Client: The target is ACP phosphodiesterase from Lewinellaceae.

Target sequence: MNFLAHMLLSCESDTLVTGNFLGDLLRNSEIAALPEPVQIGVQLHRKIDMFTDSHPRVKQSSRLLYDRHGKYAPVLVDVYYDFFLSRHWSRFHPESLEEFSEKIYQQLLAFLDVMPERTQRQLKAMIEDDWLMNYATYDGMETTIRRMSRRVSKPVQLQGAVESLKLFEPRLEADFLAFFPEIMEYVRRECAC

Starting binder: MDEDEEEDYRELFEDALEYLEDLEENDDDDEEEDDVRELIEVAEEKEGNNSAIRFLFIIIFTS

Consultant: All the structures and binding effects discussed here are computed predictions, and none has been measured.

Client: What does the first trial, F61Q in the binder's third helix, do?

Consultant: It is expected to hurt. F61 rests against the target's M148, R151 and V152. Glutamine keeps M148 and R151 and hydrogen bonds with R151, but lets go of V152. This suggests that polar bonds are a poor exchange for nonpolar contact here.

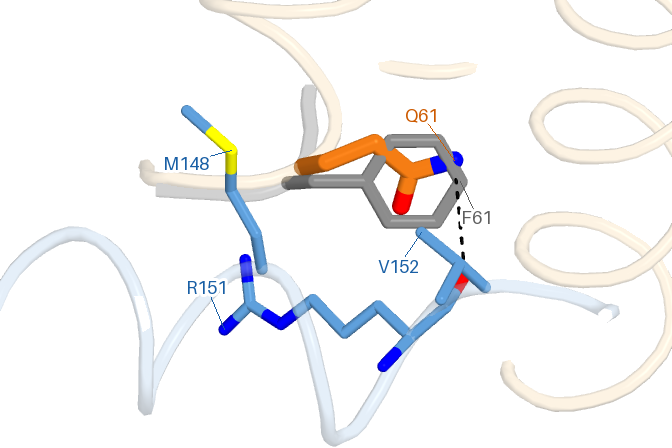
F61Q beside target M148, R151 and V152, with the old side chain gray, the new one orange and target residues blue. These views use one predicted model apiece and draw its polar contacts as dashes; the text counts only contacts that most of the models share.

Client: What about L39R, in the second helix?

Consultant: It comes out far behind in the prediction. L39 lies against the target's Q122, whereas the arginine variant cannot be placed on the target with confidence, so its contacts are unknown. A long, charged side chain may not fit where leucine does.

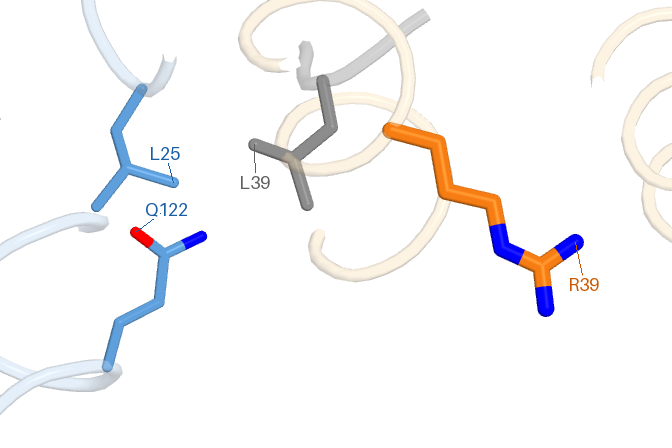
L39R laid onto the earlier design's pose, with target L25 and Q122.

Client: And R54Y, in the third helix?

Consultant: That substitution is expected to hurt. R54 forms salt bridges with the target's D53 and D78 while leaning on P74 and V75. Tyrosine preserves the nonpolar contacts but has no positive charge to offer the aspartates, which is the likely cost.

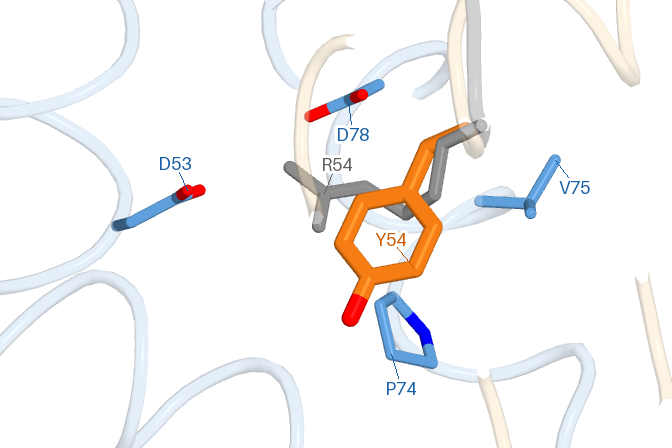
R54Y with target D53, P74, V75 and D78.

Client: How does E41V fare in the second helix?

Consultant: It comes out level in the prediction, so the starting design remains the incumbent. E41's salt bridge to the target's R27 becomes a simple contact with valine. The binder's E38 switches its own bridge from target R118 to R27, which may compensate.

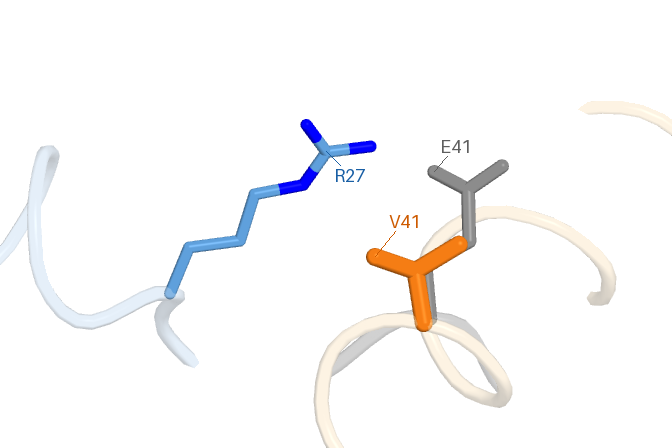
E41V with target R27.

Client: What happens with K46R, in the same helix?

Consultant: It is expected to help, and the variant becomes the incumbent. K46 touches the target's D24 and hydrogen bonds to the backbone of L26. Arginine keeps that bond, forms a salt bridge with D24 and adds a hydrogen bond to N28. Its broad guanidinium group can serve several partners at once, which seems to outweigh the nearby positive charge of the target's own R46.

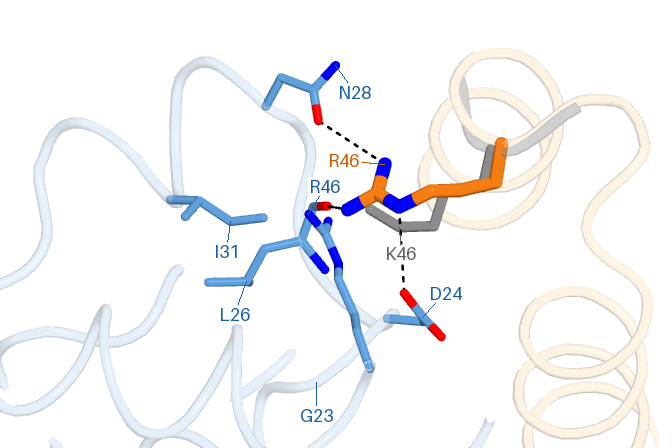
K46R with target G23, D24, L26, N28, I31 and R46.

Client: With K46R carried forward, what does Y19R do in the first helix?

Consultant: Little change is expected, and it is not kept. Y19 lies along the target's R151 and hydrogen bonds to it. Arginine stays in contact but loses the bond and brings like charges together. New contacts from the binder's D8 and E11 may offset that.

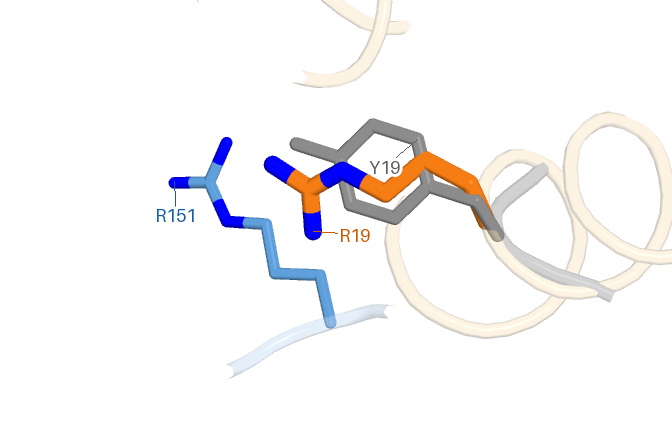
Y19R with target R151.

Client: What about L39V, in the second helix?

Consultant: The prediction puts it far behind the incumbent. L39 only grazes the target's L25, R118 and Q122, and valine grazes just Q122. Such light contacts do not explain so large a loss. Since arginine also fares badly, leucine's shape may matter for seating the binder's helices.

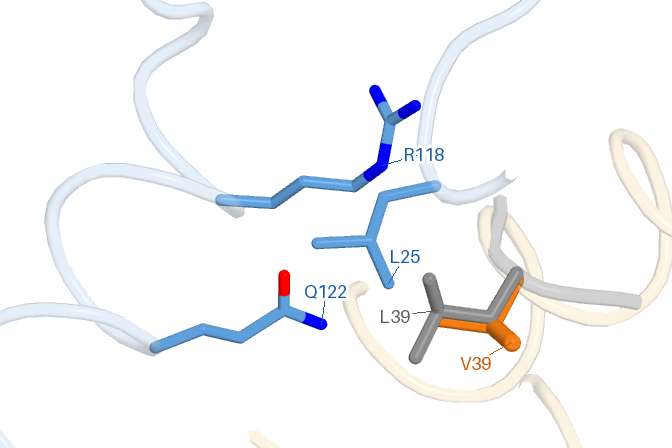
L39V with target L25, R118 and Q122.

Client: And L56F, in the third helix?

Consultant: It is expected to hurt. L56 nestles against the target's L25, while phenylalanine finds no lasting partner on the target. The binder's L39 and I59 reach L25 instead, but Y19 loses its hydrogen bond to target R151. The bulky ring may force the interface to readjust.

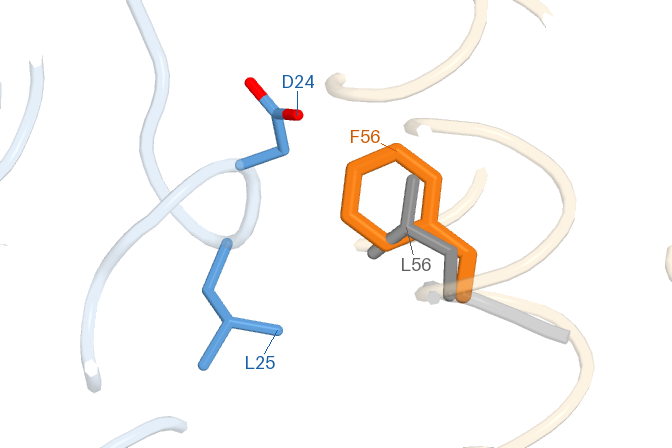
L56F with target D24 and L25.

Client: Where does E38T, in the second helix, leave the design?

Consultant: Behind the incumbent in the prediction. E38 touches the target's R27 and R118 and forms a salt bridge with R118. Threonine still touches both and hydrogen bonds to R27, but a neutral hydroxyl is probably a weaker partner than a carboxylate for these arginines.

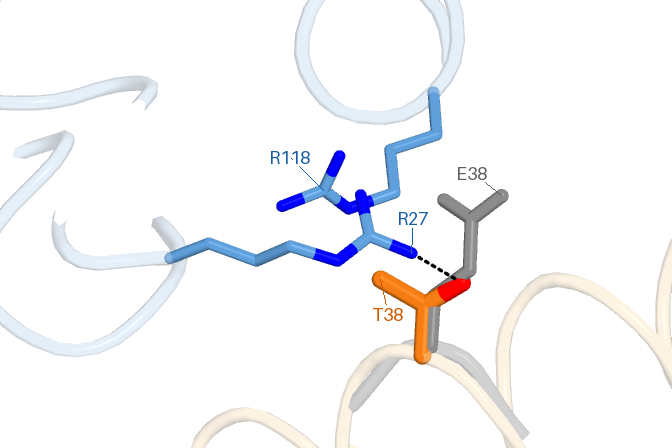
E38T with target R27 and R118.

Client: What is the effect of E11W, in the first helix?

Consultant: This one is expected to hurt. E11 sits against the target's K71 and bonds to it through the binder's backbone. Tryptophan contacts K71 and K154, but that bond disappears, as does the salt bridge from the binder's D15 to K71. These lysines appear to prefer an acid to a large ring.

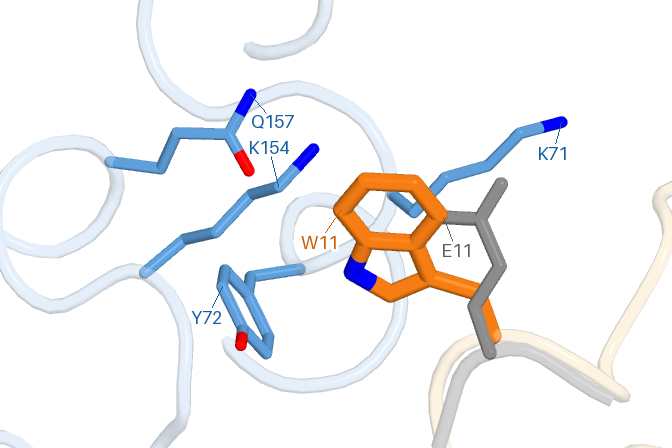
E11W with target K71, Y72, K154 and Q157.

Client: How about F55M, in the third helix?

Consultant: The prediction is essentially a tie, and the incumbent stays. F55 contacts the target's F3, L25 and H45. Methionine keeps F3 and trades the others for N2 and D24, so phenylalanine's particular contacts seem replaceable.

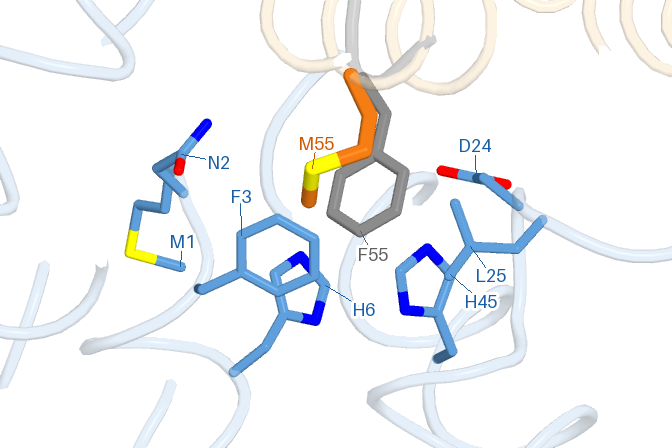
F55M with target M1, N2, F3, H6, D24, L25 and H45.

Client: And F55H at the same position?

Consultant: It comes out ahead in the prediction and joins K46R in the incumbent. Histidine gives up phenylalanine's contacts, settles against the target's D24, and hydrogen bonds to both D24 and the backbone of M1. Methionine reaches D24 too, without benefit, so the hydrogen bonds are the likelier source of the gain. Contacts also shift elsewhere: the binder's D8 and E11 engage target K71 more, while E38 loses its bridge to R118.

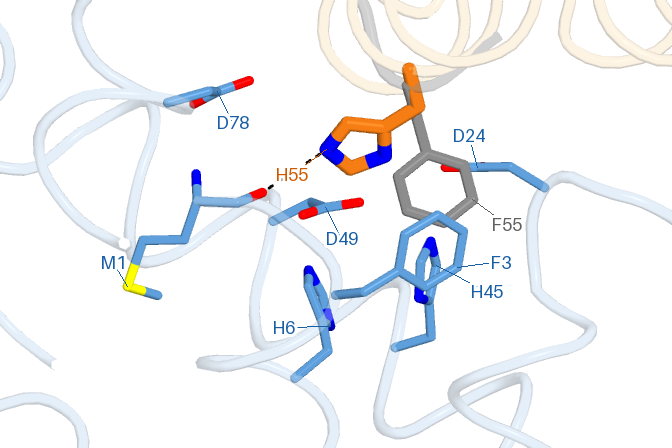
F55H with target M1, F3, H6, D24, H45, D49 and D78.

Client: What does I59L do, further along that helix?

Consultant: It is expected to hurt. I59 touches the target's F3, whereas leucine touches W131 instead, and the binder's E45 loses a salt bridge to target R27. The two side chains are equal in size and similarly nonpolar, so the position of the branch probably matters.

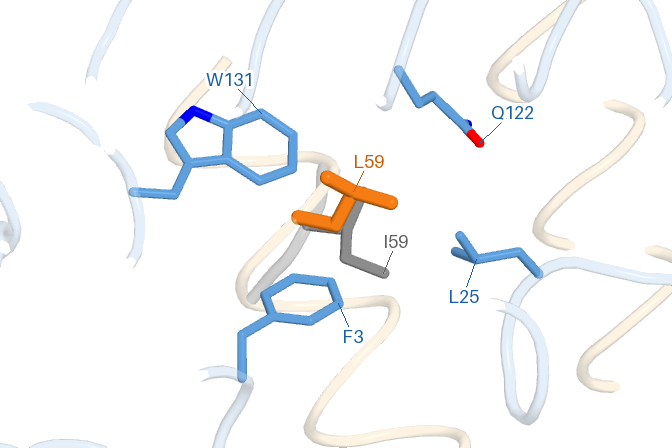
I59L with target F3, L25, Q122 and W131.

Client: What about D8I, in the first helix?

Consultant: No real difference is predicted, and D8 stays. Aspartate hydrogen bonds to the target's Y66 and touches Y66 and K71. Isoleucine loses the bond but keeps both contacts and adds P74, while the binder's E11 loses its bridge to K71. Polar and nonpolar options seem to balance here.

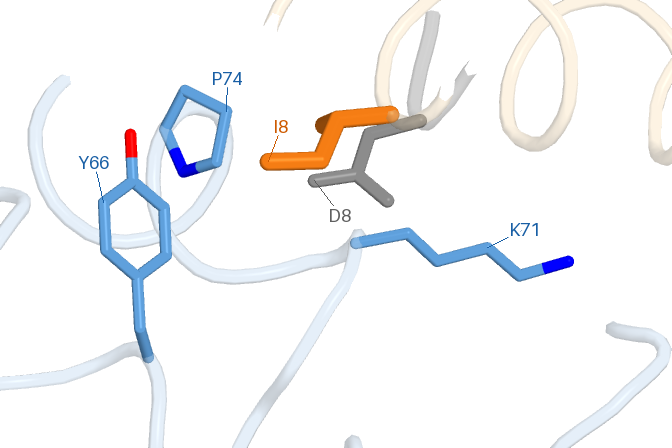
D8I with target Y66, K71 and P74.

Client: And Y9Q, next door?

Consultant: It falls behind in the prediction. Y9 rests on the target's P74, a favorable pairing of an aromatic ring with proline. Glutamine has no persistent hold on the target, and the binder's D8 also parts from target Y66. The ring may help anchor this end of the helix.

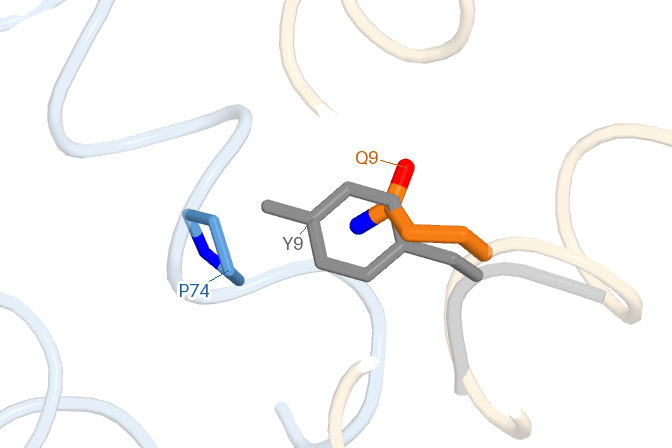
Y9Q with target P74.

Client: How does F61M fare in the third helix?

Consultant: It is expected to help, and it enters the incumbent alongside K46R and F55H. Methionine touches the same target residues as phenylalanine, M148, R151 and V152, though a backbone hydrogen bond with M148 goes. The binder's E38 also regains its bridge to target R118. Given the glutamine result, the site seems to want a nonpolar side chain that reaches V152, and a flexible one may fit better than a rigid ring.

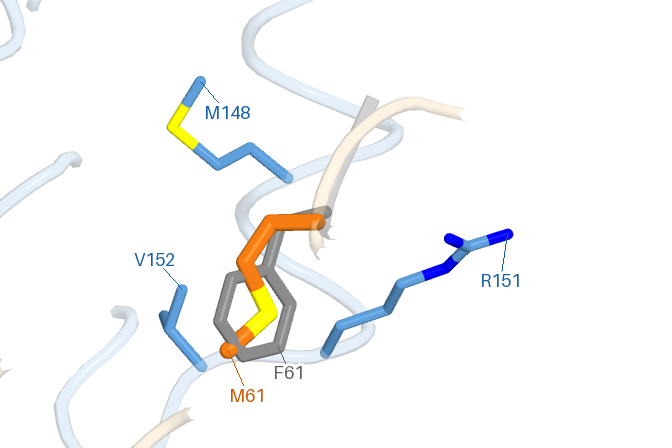
F61M with target M148, R151 and V152.

Client: What happens with S63E, at the binder's C-terminus?

Consultant: The variant comes out behind in the prediction. S63 touches the target's W131, and its backbone hydrogen bonds to R151. Glutamate keeps W131 but loses that bond and gains no salt bridge, while the binder's E11 loses its bridges to target K71 and K154. A charge without a partner may unsettle the fit.

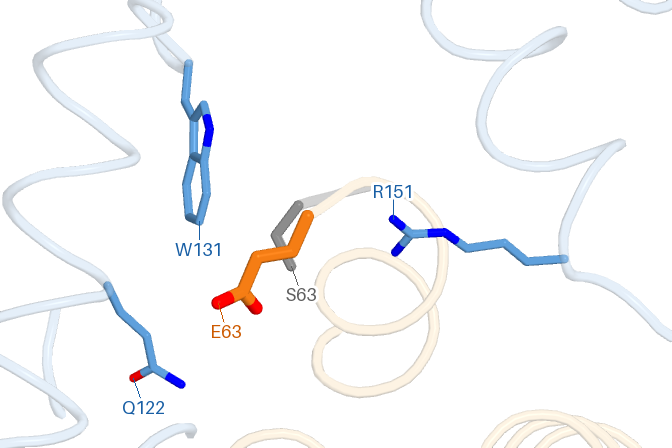
S63E with target Q122, W131 and R151.

Client: And E45W, in the second helix?

Consultant: It is expected to hurt a great deal. E45 lies against the target's R27 and N28 and hydrogen bonds to both the side chain and backbone of N28. Tryptophan maintains none of this, and the binder's E38 and V42 lose contact with R27 as well. E45 thus appears to secure the helix to this target loop.

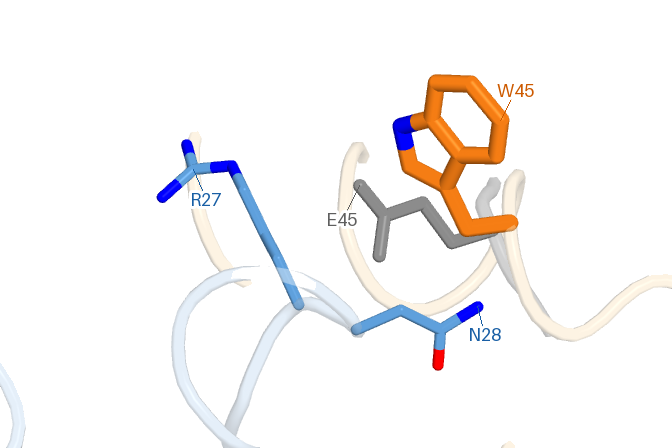
E45W with target R27 and N28.

Client: Which design is best overall?

Consultant: The one carrying K46R/F55H/F61M. It comes out far ahead of the start in the prediction, and its interface is modelled with confidence.

Final binder: MDEDEEEDYRELFEDALEYLEDLEENDDDDEEEDDVRELIEVAEEREGNNSAIRHLFIIIMTS

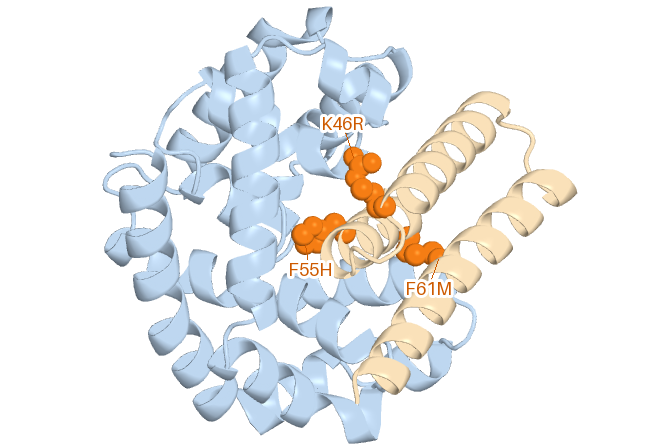
The whole final complex, with the target pale blue, the binder pale orange and side chains that differ from the start as orange spheres.

Client: What does this target want from a binder?

Consultant: The predictions favor acids facing its basic residues: binder E11 at target K71 and K154, and E38 at R27 and R118. The binder's D15, E31 and D35 make similar bridges but are not varied in these trials. Around the target's G23, D24, L26 and N28, they favor hydrogen bonding from binder E45, R46 and H55. The target's D53 and D78 are best met by the positive charge of binder R54, and D78 also bonds to H55 in the final design.

At nonpolar sites, they favor a close match of shape: binder Y9 on target P74, L39 by Q122, L56 near D24 and L25, I59 on F3, and flexible M61 against M148 and V152. Binder positions 8, 19 and 41 tolerate the substitutions tried.

The predictions argue most strongly against replacing L39 or E45. They also disfavor large rings at binder positions 11 and 56, losing the charge at 38 or 54, glutamine at 9 or 61, leucine at 59 and glutamate at 63.